# Fitting a minibinder to a BON domain-containing protein

A tryptophan near the start of the target chain offers a binder two things: a broad aromatic face and a ring nitrogen that can donate a hydrogen bond. It belongs to a BON domain-containing protein from Motilibacter, paired here with a 63-residue minibinder. All structures are computed, and every statement about binding is a prediction from a modelled interface, not a measurement.

Target sequence: MSNWLTTARGNLVNLEQCVSIYVEQVPSDGAWGLRAEVVAGPANTVLGLGRFADEASARLALDAVRKRVAGLTSAHLDLRDEPSNW

Starting binder: PPPRLETWTFLLADKKSGPVKTIRVTLTVGGSMTKEEVLAEVLREGDRVQAEFMAEVAAALAQ

Modelled complex:
């Protein structure tokens, strides 16, 4: 059974295809992005899972994703429901 | 409430397939379905499209 996540834009991403999931401040506008790296072609592709106004909100979302990936939670993770989604 | 059509977008990735593949699925959602029932249908469809995608990748690699 695949482990699906609904991104802030409403897309479904299979977490089992992600090689890394991380938080990074976007240099151009200072927003905090929750991002996933997937292998798609000759180089890894980065998918935006969500954008947040501050680091704390982004890290809370990352923690929720980590718990879901680790099987510590079973409810579907929908990033449109997370606080501070931009 | 009347039934409605809802569209979900799945993002699929594999090393051999090239860029991330986008699959849009439209489902008929009954007006009496709970949010949980709708989600279950969506996730079941996601597993199906994922399996089809991986089969296509495997077939391509065999050639």
């Amino acid at each position: 059974m695949s482990n699906w996540l609904t991104t802030a834009r409403g897309n479904l991403v299979n977490l089992e295809q992600c090689v890394s999931i991380y938080v990074e401040q976007v240099p151009s506008d200072g927003a905090w992005g929750l991002r996933a790296e997937v292998v798609a072609g000759p180089a890894n592709t980065v998918l935006g899972l969500g954008r947040f106004a501050d680091e704390a909100s982004a890290r809370l979302a990352l923690d929720a994703v980590r718990k879901r990936v680790a099987g510590l939670t079973s409810a579907h993770l929908d990033l449109r429901d997370e606080p501070s989604n931009w | 409430p009347p039934p409605r059509l809802e569209t979900w977008t799945f993002l699929l990735a594999d090393k051999k397939s090239g860029p991330v593949k986008t699959i849009r699925v439209t489902l008929t959602v009954g007006g009496s379905m709970t949010k949980e029932e709708v989600l279950a249908e969506v996730l079941r469809e996601g597993d199906r499209v994922q399996a089809e995608f991986m089969a296509e990748v495997a077939a391509a690699l065999a050639q």

The binder's first strand forms backbone hydrogen bonds with target Leu12. A loop and second strand reach target Gly41, while the binder's helix lies against the tryptophan, Trp4. Each candidate is built from the parent, the best design so far, and compared with it.

## The strands and helix around Trp4

The first candidate changes aspartate 14 to isoleucine, at the first strand's end, and glycine 46 to valine, in the helix. Computed binding goes down. The original residues only graze the target, Asp14 near Val39 to Gly41 and Gly46 near Trp4, and the candidate has no reliable bound position. Branched side chains may crowd either spot.

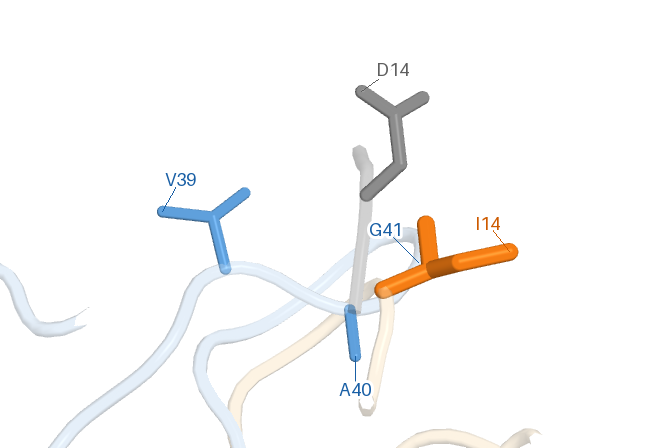
Aspartate 14 to isoleucine, overlaid on the parent's pose near target Val39, Ala40 and Gly41, with the old side chain gray, the new orange and target residues blue. Dashes in these pictures mark polar contacts in a single prediction; only those that persist from model to model count as bonds in the text.

Changing leucine 12 to threonine and valine 20 to phenylalanine, one on each strand, reduces predicted binding. In the parent, binder Leu12 skims target Trp4 and Gln17, and Val20 rests on target Thr45. The new arrangement is uncertain, so either lost hydrophobic surface or added bulk could be responsible.

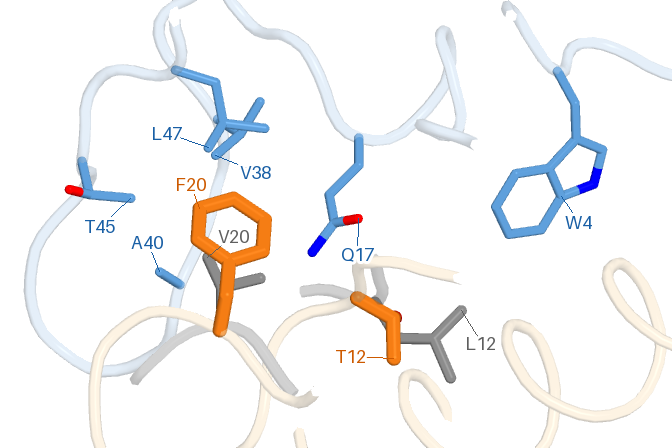
Leucine 12 to threonine and valine 20 to phenylalanine, near target Trp4, Gln17 and Thr45.

Next, leucine 12 to methionine joins two helix substitutions, leucine 39 to isoleucine and aspartate 47 to phenylalanine. Predicted binding is reduced, with no dependable placement. The parent's Leu39 meets target His76, and its Asp47 hydrogen-bonds to target Trp4 and the Ser2 backbone. Phenylalanine cannot supply those bonds, which may contribute.

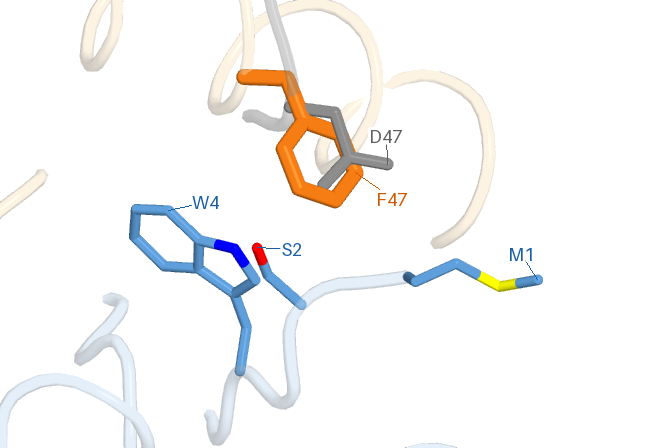
Aspartate 47 to phenylalanine, beside target Met1, Ser2 and Trp4.

With leucine 12 to tyrosine, valine 20 to isoleucine and glutamine 50 to aspartate, computed binding falls. Gln50, on the binder's helix, normally hydrogen-bonds to target Asn14. The shorter aspartate might not reach, but the modelled complex is too uncertain to separate the three effects.

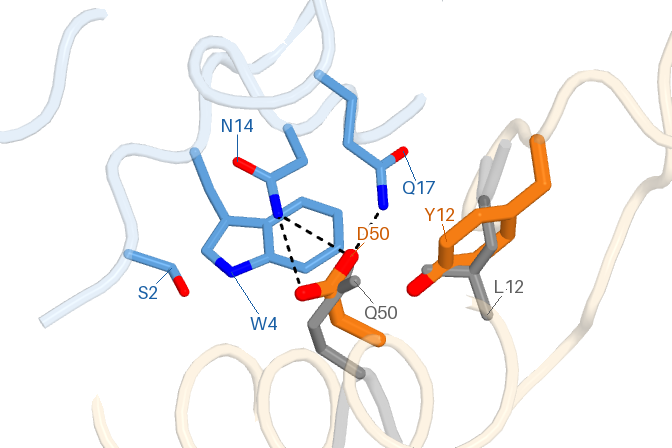
Glutamine 50 to aspartate and leucine 12 to tyrosine, with target Ser2, Trp4, Asn14 and Gln17.

## The contacts at target Leu12 and Gly41

On the first strand, tryptophan 8 to arginine improves predicted binding, and this candidate becomes the parent. Both side chains lie against target Leu12, and binder Val42 now joins them. Arginine's flexible hydrocarbon stem may fit better than a rigid ring, even though its positive tip approaches the similarly charged target Arg80.

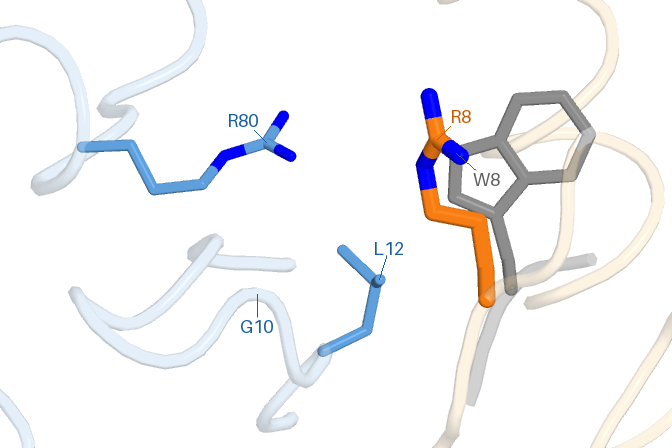
Tryptophan 8 to arginine, near target Gly10, Leu12 and Arg80.

Taking arginine 8 to phenylalanine sends computed binding down. The ring only brushes target Leu12, binder Val42 loses its contact there, and binder Ala13 loses a backbone hydrogen bond to target Gln17. With both aromatics trailing arginine, reach and flexibility seem more useful here than hydrophobicity alone.

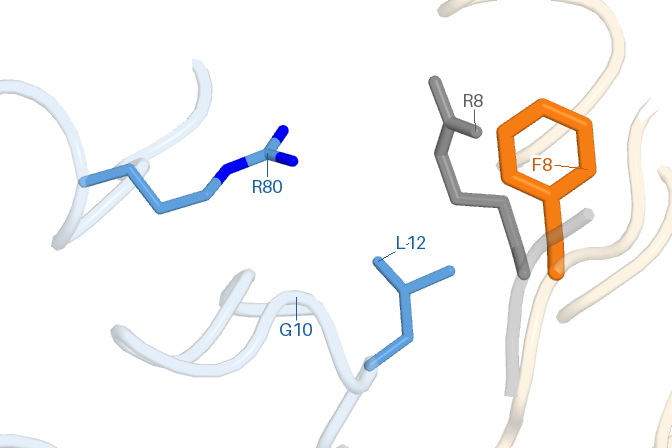
Arginine 8 to phenylalanine, near target Gly10, Leu12 and Arg80.

On the second strand, glycine 18 to alanine leaves predicted binding essentially unchanged, and the parent stays. The hydrogen bond to target Gly41 survives, plausibly because it uses only backbone atoms. Binder Val42 leaves target Leu12 and binder Arg8 moves away from target Arg80, with no clear net effect.

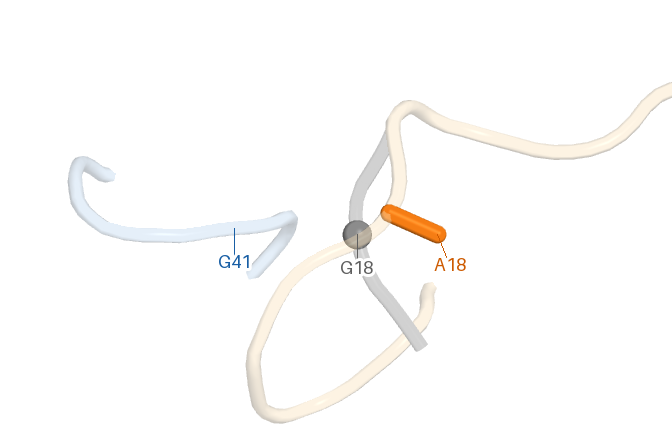
Glycine 18 to alanine, beside target Gly41.

## The first strand and its loop

Leucine 11 to serine, in the strand, and lysine 15 to phenylalanine, in the loop, together reduce predicted binding sharply. The parent's Leu11 covers target Asn11 and Val13, while its Lys15 meets target Val39 and bonds to the Gly41 backbone. No convincing complex emerges; serine may leave a hydrophobic patch uncovered, or phenylalanine may disturb the loop.

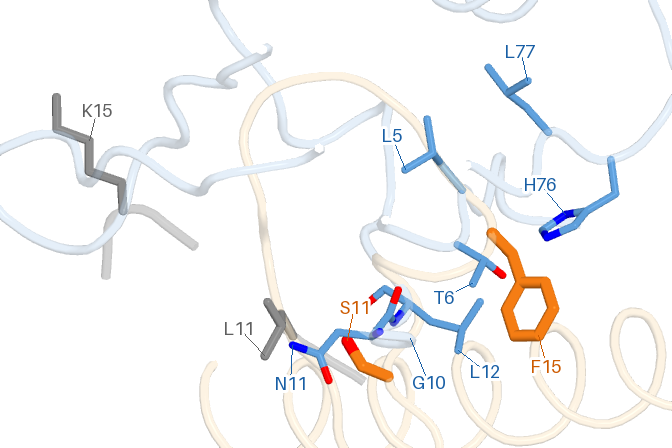
Leucine 11 to serine and lysine 15 to phenylalanine, overlaid on the parent's pose, with target residues including Asn11, Leu12 and His76.

Another candidate combines aspartate 14 to glutamate, glycine 18 to alanine and leucine 43 to tyrosine. Computed binding drops steeply, and its placement is unresolved. In the parent, Asp14 shares a backbone hydrogen bond with target Gly41, and the helix's Leu43 presses against target Trp4. Alanine 18 is tolerated alone, so suspicion falls on the other two.

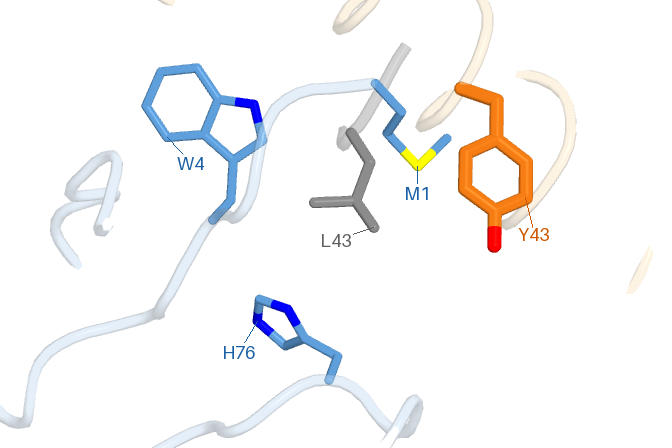
Leucine 43 to tyrosine, overlaid on the parent's pose near target Met1, Trp4 and His76.

By itself, leucine 12 to glutamine greatly reduces predicted binding. The binder's leucine makes only glancing contact with target Trp4 and Gln17, and the candidate cannot be placed reliably, so contacts do not explain the loss. Leucine's shape and hydrophobicity may support the binder's own fold.

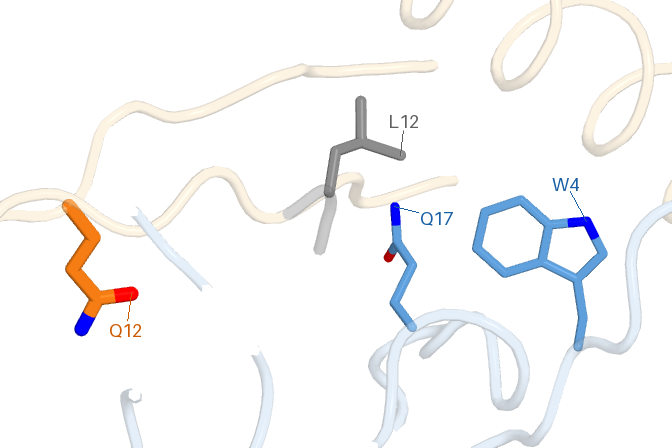
Leucine 12 to glutamine, overlaid on the parent's pose beside target Trp4 and Gln17.

Combining leucine 11 to tyrosine, leucine 12 to tyrosine and lysine 15 to asparagine brings a large fall in computed binding. The parent's contacts with target Asn11, Val13 and Val39 have no trustworthy counterpart in this model. Two neighbouring tyrosines may be too bulky, although the loop substitution could also matter.

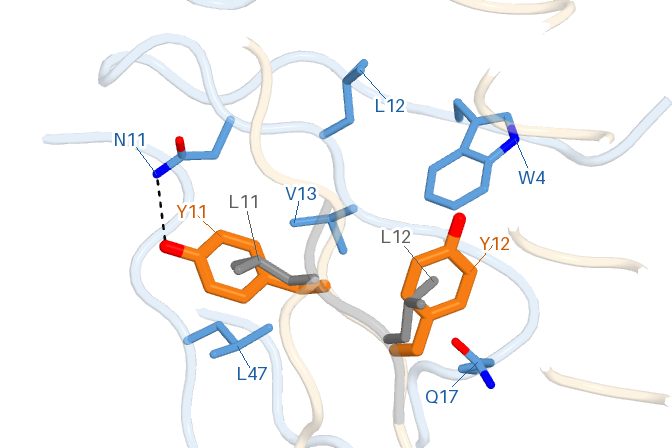
Leucine 11 to tyrosine and leucine 12 to tyrosine, near target Trp4, Asn11, Val13 and Leu47.

With phenylalanine 10 to valine and alanine 13 to phenylalanine, both on the first strand, computed binding goes up greatly. Both pass into the new parent. Val10 keeps the contacts with target Trp4 and Leu12. Where Ala13 touches target Val38 and bonds to Gln17, Phe13 nestles among target Val13, Gln17, Cys18, Val38 and Leu47.

Filling that largely hydrophobic pocket is a plausible explanation, though neither substitution is tested alone. Nearby contacts also shift: binder Lys15 moves from target Val39 to Gln17, binder Val20 moves from target Thr45 to Ala40, and binder Asp14 loses its bond to target Gly41.

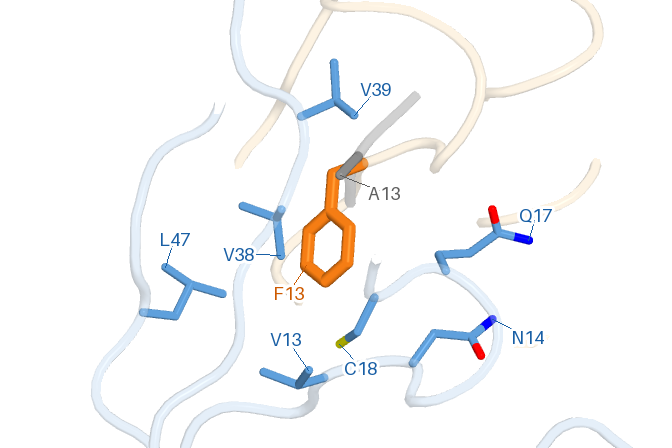
Alanine 13 to phenylalanine, among target Val13, Gln17, Cys18, Val38 and Leu47.

## The helix and strand over target Trp4 and Leu12

Aspartate 14 to alanine with glycine 46 to glutamate lowers predicted binding sharply. The parent's Asp14 lightly touches target Gln17 and Val39, and its Gly46 just reaches target Trp4. There is no reliable new geometry, but a charged side chain may fit poorly where glycine leaves room for the tryptophan.

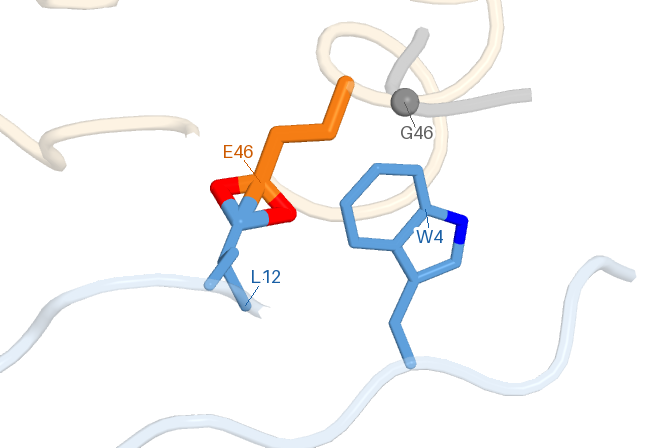
Glycine 46 to glutamate, near target Trp4 and Leu12.

Pairing leucine 12 to isoleucine with valine 42 to leucine strongly reduces computed binding. The original residues lie at the fringes of target Trp4 and Leu12 respectively, and the candidate finds no definite bound arrangement. Both substitutions preserve hydrophobicity, suggesting that shape matters at one or both positions.

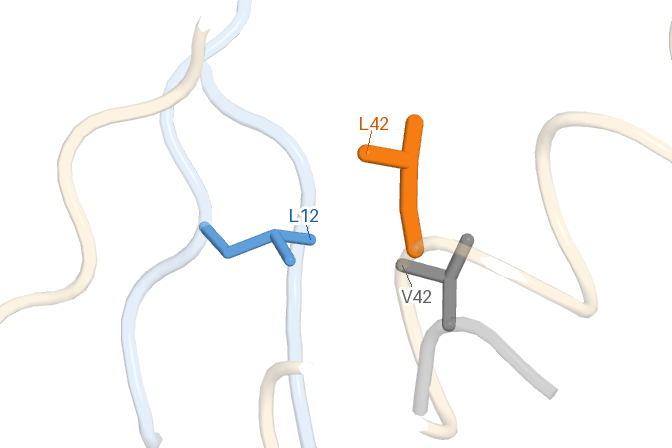
Valine 42 to leucine, beside target Leu12.

Across the two strands, leucine 5 to lysine, valine 10 to phenylalanine and proline 19 to phenylalanine improve predicted binding, and all are carried forward. Positions 5 and 19 have no lasting target contact before or after. The restored Phe10, like valine, meets target Trp4 and Leu12, perhaps covering them more fully.

Meanwhile, binder Leu12 settles against target Trp4, binder Lys15 bonds to the target Glu16 backbone, and binder Phe13 loses target Val13, Gln17 and Cys18. The gain cannot be assigned to one substitution.

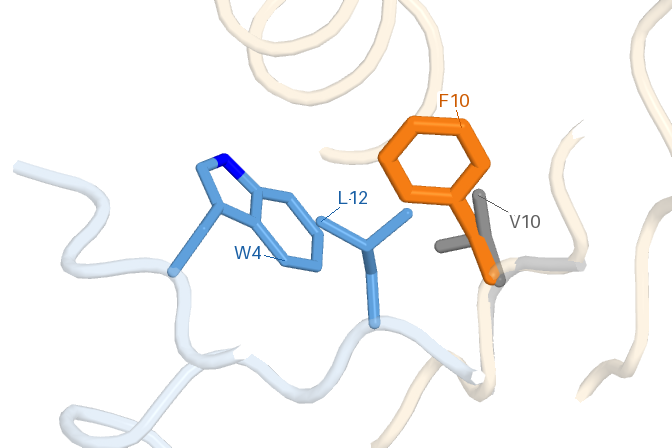
Valine 10 to phenylalanine, with target Trp4 and Leu12.

## The patch around target Val38 and Leu47

Changing leucine 11 to alanine and valine 20 to leucine takes computed binding down. Ala11 keeps the backbone bond to target Leu12 but gives up target Asn11, Val13 and Leu47. Position 20 shifts from target Ala40 to Thr45, binder Gly18 loses its bond to target Gly41, and binder Leu12 loosens from target Trp4. Binder Phe13 regains its wider contacts, apparently without compensating.

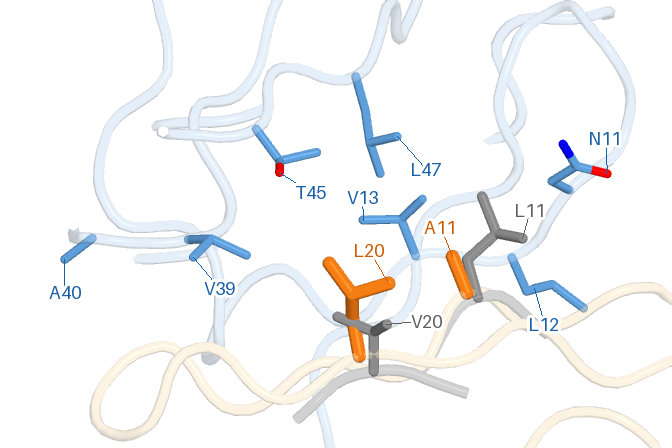
Leucine 11 to alanine and valine 20 to leucine, near target Asn11, Val13, Ala40, Thr45 and Leu47.

After phenylalanine 13 to leucine and leucine 39 to valine, predicted binding is about the same, so the parent stands. Leu13 keeps target Val38 and trades Leu47 for Gln17, while Val39 still meets target His76. Binder Leu12 loses its packing against target Trp4, and binder Gln50 its bond to target Asn14, yet the smaller hydrophobic pair appears adequate.

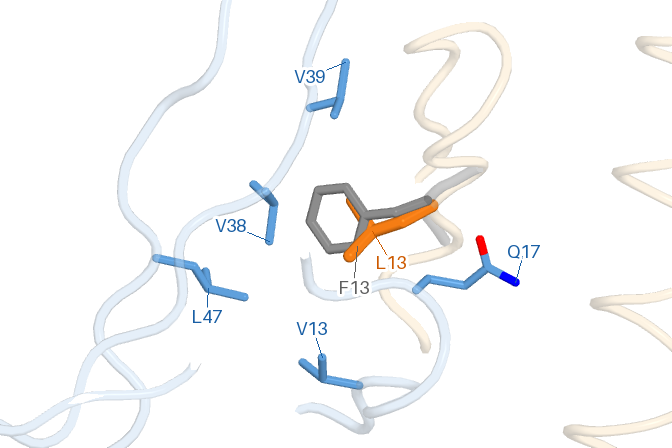
Phenylalanine 13 to leucine, near target Gln17, Val38 and Leu47.

## The whole interface

The best design carries leucine 5 to lysine, tryptophan 8 to arginine, alanine 13 to phenylalanine and proline 19 to phenylalanine. Its predicted binding is greatly improved over the start.

Final binder: PPPRKETRTFLLFDKKSGFVKTIRVTLTVGGSMTKEEVLAEVLREGDRVQAEFMAEVAAALAQ

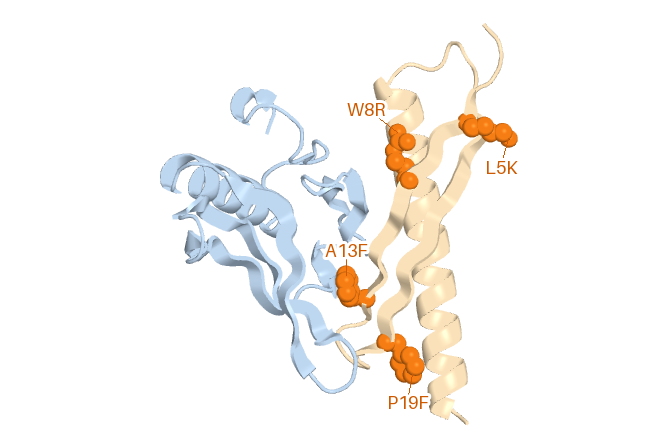
The final complex, with the target pale blue, the binder pale orange and side chains that differ from the start as orange spheres.

The predictions favor a binder strand that pairs with the target Leu12 backbone through positions 9 and 11, surrounded by hydrophobic side chains. Binder Phe10 covers target Trp4 and Leu12, Leu11 covers target Val13 and Leu47, and phenylalanine at 13, or possibly leucine, reaches target Val38. At position 8, flexible arginine is preferred to either aromatic tried.

On the binder's helix, the favored design keeps Leu39 against target His76, Val42 against target Leu12 and Leu43 against target Trp4. Its polar Asp47 bonds to target Ser2 and Trp4, and its Gln50 to target Asn14. Around the loop, binder Lys15 holds target Glu16 and Gln17, while glycine or alanine at 18 meets the target Gly41 backbone.

The predictions argue against replacing binder Leu12, especially with glutamine. More tentatively, because these substitutions come in combinations, they discourage shrinking Leu11, removing the polar groups of Asp14 or Asp47, and adding bulk at positions 20, 42, 43 or 46.